Q: The target is the transcriptional regulator SlyA, from Pseudomonadota: MSEEQIQQDFALALHDTARAWRHALDRRLKGLGLSQASWLSIAYLAKSPAPMTQTELAHCLSVEQPTVVAMLDRLQRAGLLRREIDAHDRRIRRVLLTPEGIEVYAEVRRVAMDFRHEKLKELDVEVLRQITEVLQQLQRTLEDPIP

The starting minibinder is: MTFEEYVKGFTLEEEFKAAHAFYQQAIREFREAKERGASREEVRRKRRKVRRNLRIFVKAKHRYINSLF

Backbone model:
């Protein structure tokens, strides 16, 4: 097998594995009645050190404003979040999880943790560590910004 | 001091929170500059800082949030 073919196989495996991982996790979380955008939104809101604006959340999700607004409407109707107008700028809306939203986040975290363990438990820990190091080294070369 | 130098040794969560704080501070500085009628050059510089800190924040969020899943 040529070096070029090995490099092509690696690129495909990397892409396909990342996609398969996210798809499999999303299938598990559908049992909670949550789309991927919804559970990611809940995660960002739960872990944010301060209430996020709708604009900030749209950036985190890499989606347009109307898309995030529609999703937030659905989550609010489900009782998982509420929105408040900023006390100092009435054009800014801040998003907060309700107690129910926080509990959903806890369940999302439990599902994700169980999924990760299930998928990785049969791998040799040292092999997993070595693969991780190689991937992190590659990531650094790909993200090397100009000083 | 670069952001990377500042957060050396931080956990992913600490890095994410720091990136958020820097981004929020840049927004406040940009808003304040506009309100006081700062020069067009200063306003542009503050806007560039906001955009840079947003990129840093987005990168830190991907690392932290995705590590949880």

All structures and effects on binding discussed here are computed by a model, with none measured experimentally.

What does L68D, in the binder's third helix, do in the first round?

A: It scores about level with the starting design, which remains the parent. Binder L68 rests against target R109, and its backbone hydrogen-bonds to target R116. Aspartate might suit these positively charged neighbours, but the variant cannot be placed reliably enough to tell.

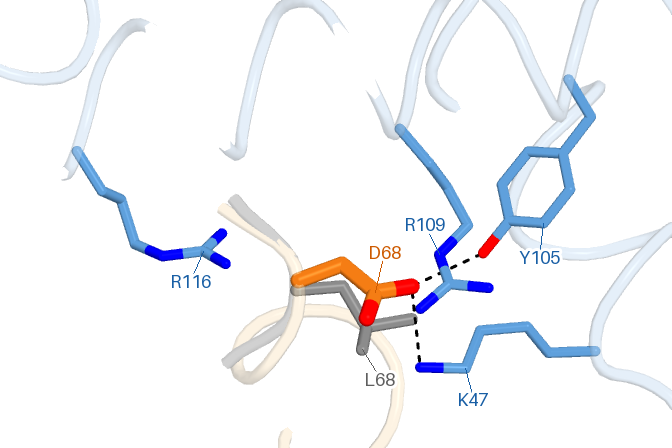
L68D is shown with the old side chain in gray, the new one in orange, and target K47, Y105, R109 and R116 in blue. Only one of the repeated predictions is pictured each time, with dashes for its possible hydrogen bonds; only those that persist from model to model count as bonds in the text.

Q: What about K17L, in the second helix?

A: The predicted effect is neutral, and the parent stays. Binder K17 lies against target P49. Leucine could plausibly replace the hydrocarbon part of lysine, though its placement is uncertain.

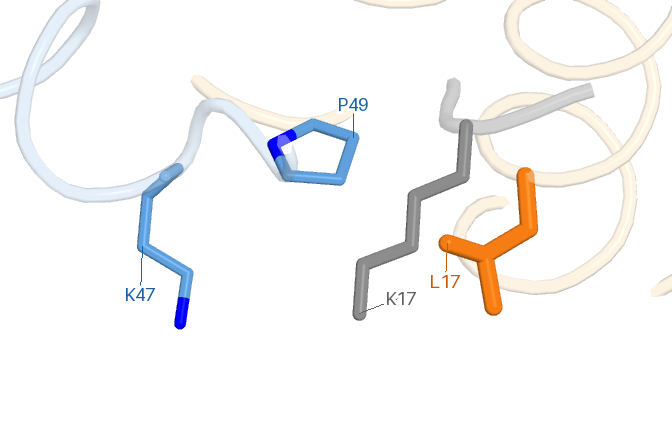
K17L is shown beside target K47 and P49.

Q: How does F69M, at the binder's C-terminus, fare?

A: It scores below the parent and is dropped. F69 nestles among target L25, W39, A43, V108, R109 and A112, with a backbone hydrogen bond to target W21. Methionine has no dependable modelled position, but a flexible chain probably fills this largely hydrophobic pocket less well than a ring.

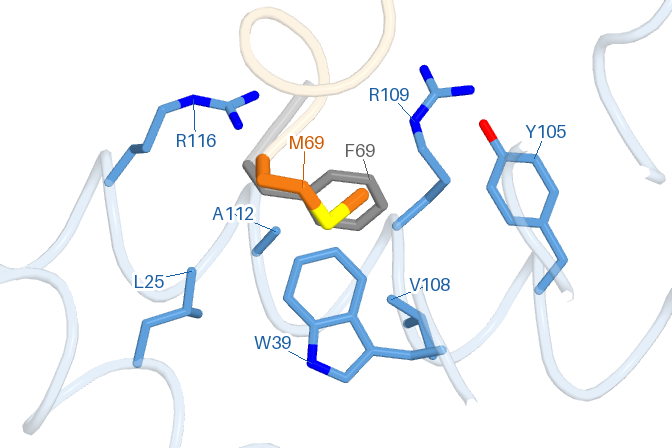
F69M is shown among target L25, W39, V108, R109 and A112.

Q: And L68Q?

A: It comes out behind in the prediction. Losing leucine's contact with target R109 is not a sufficient explanation, since aspartate is tolerated here. Without a trustworthy structure, the difference stays unexplained.

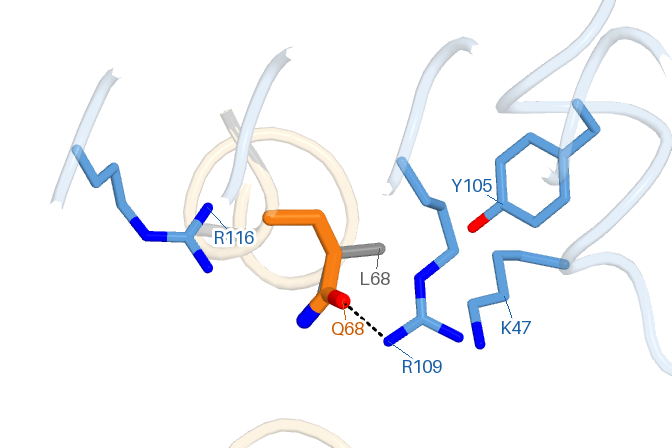
L68Q is shown near target K47, Y105, R109 and R116.

Q: What happens with K17T?

A: The prediction is essentially unchanged, so lysine stays. Whether threonine still reaches target P49 is unclear, but with leucine also tolerated, this parent seems not to need a positive charge at position 17.

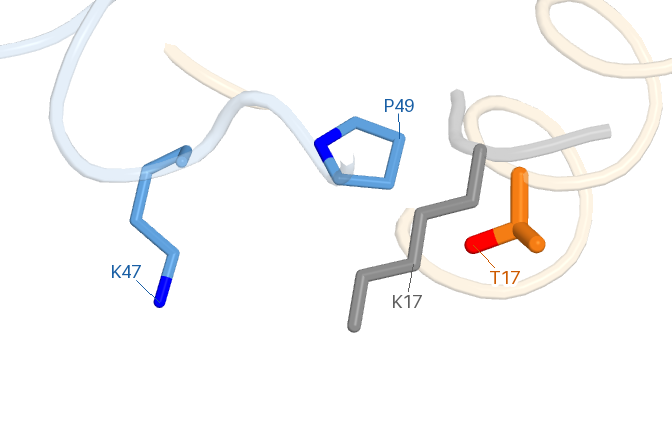
K17T appears with target K47 and P49.

Q: What does K59R do in the third helix?

A: It roughly ties with the parent and is not kept. Binder K59 forms a salt bridge with target E143, whereas arginine hydrogen-bonds to the backbone of target D144 and touches I146. The two arrangements appear to be worth about the same.

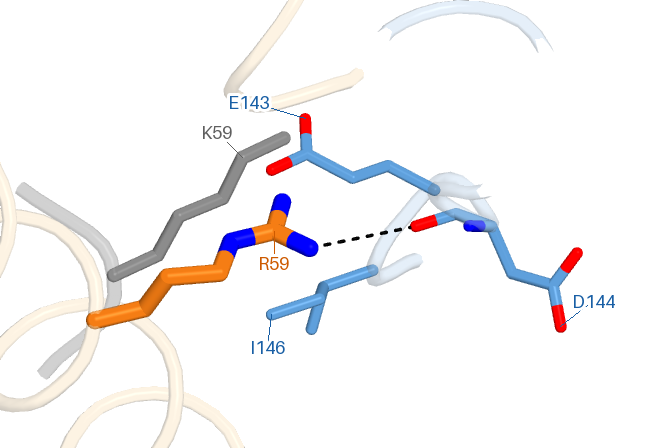
K59R is shown with target E143, D144 and I146.

Q: And next door, V58S?

A: It scores about the same, leaving the parent in place. Valine only grazes target H59, while serine sits against target H59 and C60. Elsewhere, binder Q24 loses its hydrogen bond to target E56, which may offset the closer fit.

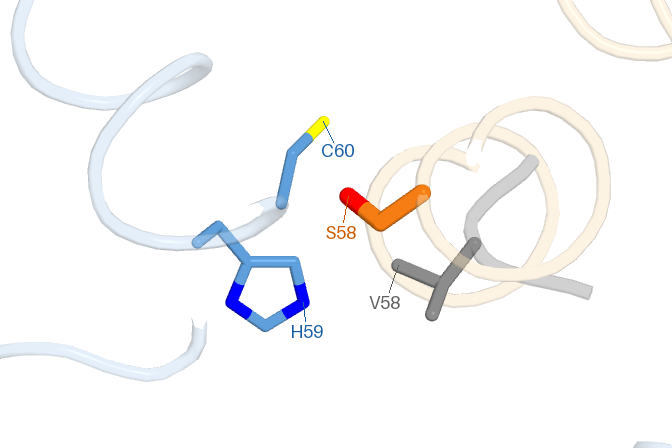
V58S is shown beside target H59 and C60.

Q: How does F16W, in the second helix, compare?

A: It scores above the parent and takes its place. Phenylalanine leans on target K47, while the larger tryptophan reaches target loop residues S48 and P49. Binder Y23 also gains a hydrogen bond to target E56, although binder K61 and I65 lose contact with target C60 and K47, respectively. A broad ring covering the loop is a likely source of the gain, as aromatics pair well with proline.

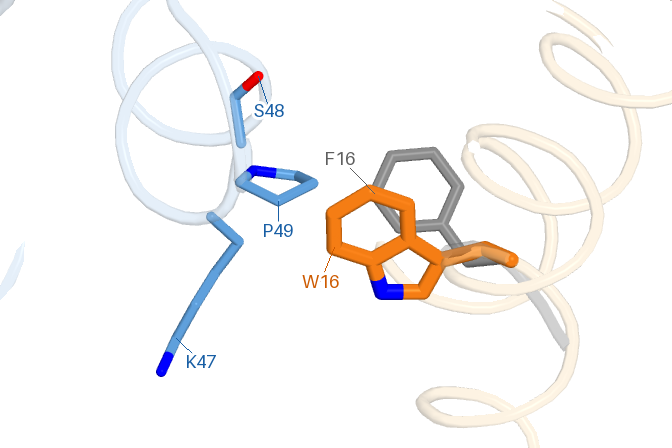
F16W is shown with target K47, S48 and P49.

Q: What about S67Y, near the end of the third helix?

A: The predicted effect is negative, so serine stays. S67 makes only glancing contact with target R116. Tyrosine may be too bulky here, but the modelled complex is too uncertain to show a cause.

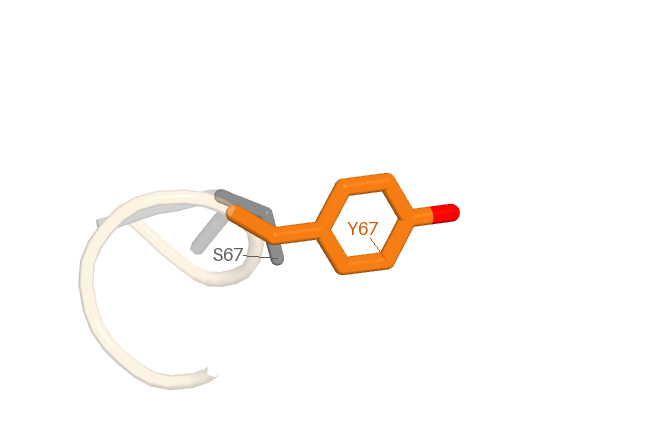
S67Y is shown with no target residue close enough to draw.

Q: What comes of I65N, in the same helix?

A: It comes out far ahead in the prediction and becomes the parent. Both side chains lie against target A43 and Y44, so the local contacts explain little. The gains are elsewhere: binder E13 forms a salt bridge with target K47, binder K61 hydrogen-bonds to the backbone of target A46, and binder H62 meets target Y44. This suggests that the binder settles differently against the target.

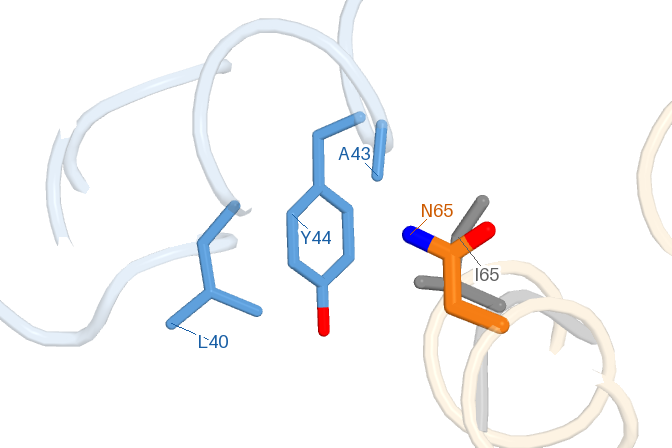
I65N is shown near target L40, A43 and Y44.

Q: And E13Q, in the second helix?

A: It scores far below the parent. Glutamine keeps roughly the shape of glutamate but lacks the charge for the salt bridge with target K47. That points to the charge pair mattering in this parent, although no reliable structure confirms it.

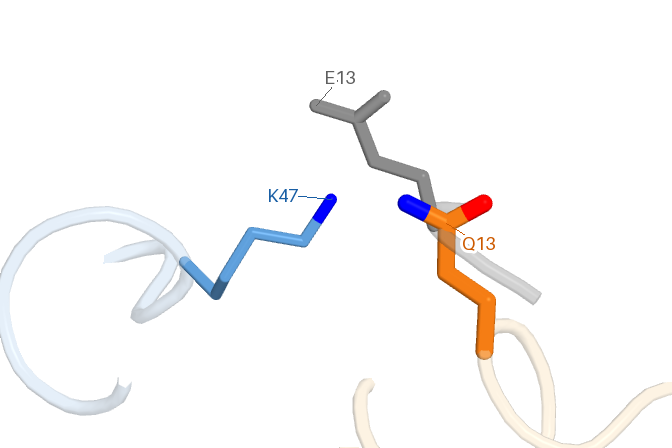
E13Q is shown beside target K47.

Q: What does L68F do?

A: Its predicted effect is strongly negative, and leucine is retained. A rigid ring might disturb the contact with target R109 or the backbone hydrogen bond to target R116, but its position is unresolved. Of the replacements tried, only compact aspartate is tolerated, albeit in an earlier parent, so space may be limited.

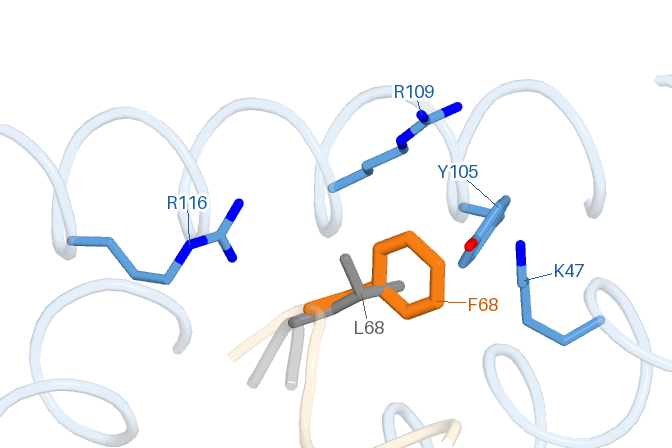
L68F appears with target K47, Y105, R109 and R116.

Q: How about W16S?

A: It falls far behind in the prediction. In this parent, W16 spans target K47, S48 and P49. The variant's contacts are uncertain, but serine is presumably much too small to cover that surface.

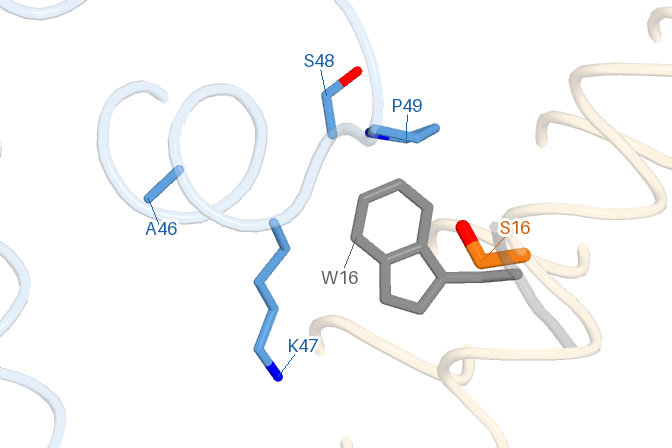
W16S is shown with target A46, K47, S48 and P49.

Q: What happens when one round combines K61A and H62V in the third helix?

A: The pair scores above the parent, and both mutations carry forward. Alanine keeps lysine's contact with target Y44 but gives up the hydrogen bond to the backbone of target A46. Valine keeps histidine's contact with target C60 while losing its hydrogen bond and packing with Y44.

Elsewhere, binder F57 and Y64 gain contacts with target E56 and K47, respectively. Binder H20 leaves target A50, binder N65 leaves target A43, and Y64 loses a hydrogen bond to target R109. Small nonpolar side chains may fit this patch more comfortably, but neither mutation can be credited alone.

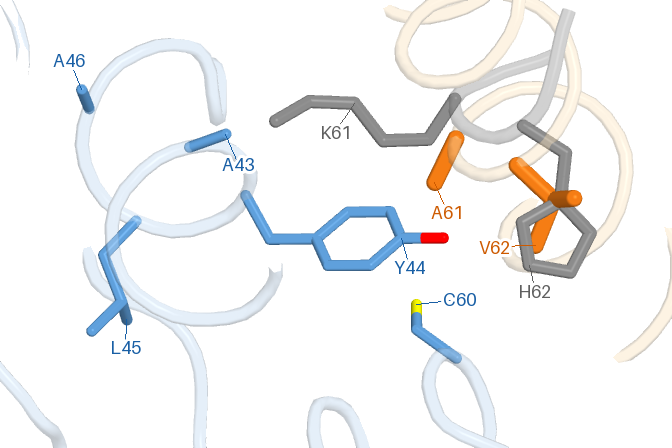
K61A and H62V are shown near target A43, Y44, L45, A46 and C60.

Q: What about N65I, which restores the starting residue?

A: The predicted effect is positive, making this the new parent. Asparagine now touches only target Y44, while isoleucine contacts target A43, Y44 and K47, and binder N66 gains a hydrogen bond to target R22. The preference at position 65 has reversed after the mutations at 61 and 62, perhaps because smaller neighbours let isoleucine seat better.

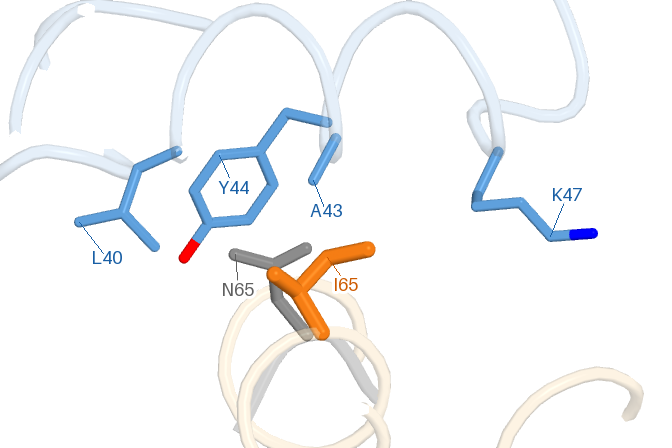
N65I is shown with target L40, A43, Y44 and K47.

Q: How do K17S and R31K fare together in the second helix?

A: They score far below the parent and are discarded. Binder K17 rests on target P49, and binder R31 on target H88. Serine has less reach than lysine, and lysine lacks arginine's flat end group, so either contact could suffer. The variant has no reliable placement, and earlier tolerance at position 17 does not prove R31K responsible.

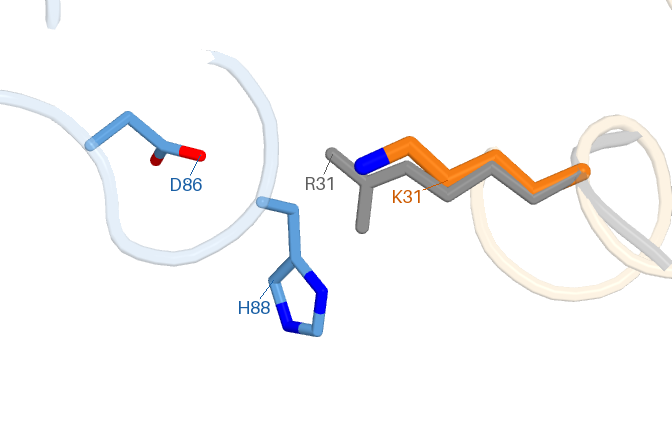
R31K is shown near target D86 and H88, with the variant laid onto the parent's pose.

Q: And W16M?

A: It comes out far behind in the prediction. Tryptophan here contacts target Y44, K47, S48 and P49. Where methionine would sit is uncertain, but hydrophobicity alone seems insufficient: like phenylalanine and serine, it trails the broad double ring.

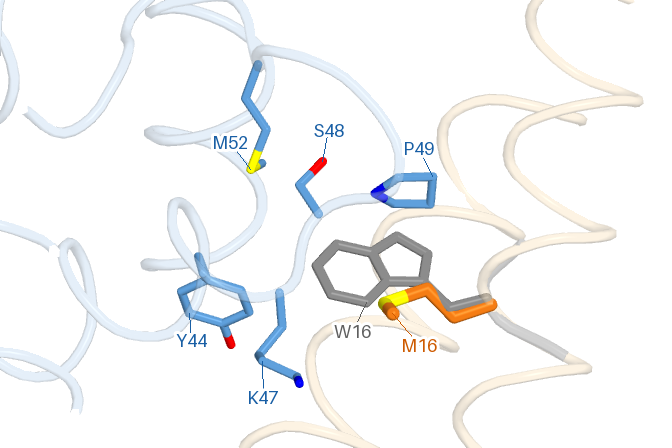
W16M is overlaid on the parent's pose beside target Y44, K47, S48, P49 and M52.

Q: Which design ranks highest overall?

A: The one carrying F16W, K61A and H62V, with isoleucine back at position 65. It scores far above the start, and its interface is predicted with confidence. Its sequence is: MTFEEYVKGFTLEEEWKAAHAFYQQAIREFREAKERGASREEVRRKRRKVRRNLRIFVKAAVRYINSLF

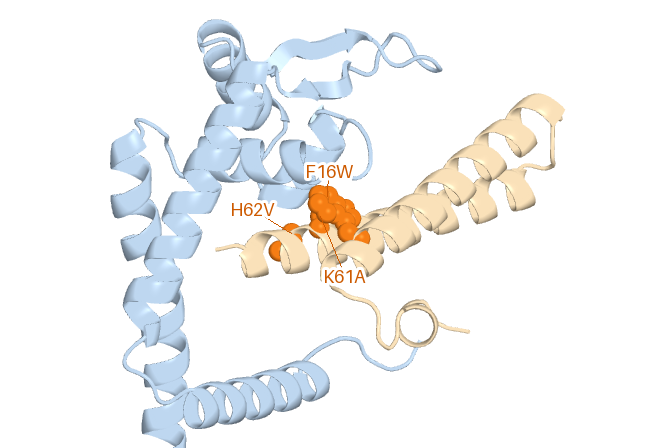
The final complex shows the target in pale blue and the binder in pale orange, with side chains that differ from the start as orange spheres.

Q: What does this target want from a binder?

A: The predictions favor two aromatic anchors: tryptophan at binder position 16, across target Y44 and K47 to P49, and phenylalanine at 69, in the pocket around target L25, W39 and V108. Near target Y44 and C60, they favor the small nonpolar binder pair A61 and V62, together with I65. With binder K61 and H62, asparagine ranks higher at 65, so these positions are best judged together.

They also favor keeping leucine at binder position 68, beside target R109, and glutamate at 13, although its salt bridge to target K47 in an intermediate parent is not among the final contacts. Binder Y23, L54 and F57 extend the interface over target E56 and H59, but no round varies them. Binder positions 17, 58 and 59 tolerate the single mutations tried.

The predictions argue against smaller side chains at binder position 16, methionine at 69, tyrosine at 67, glutamine or phenylalanine at 68, glutamine at 13, and K17S combined with R31K.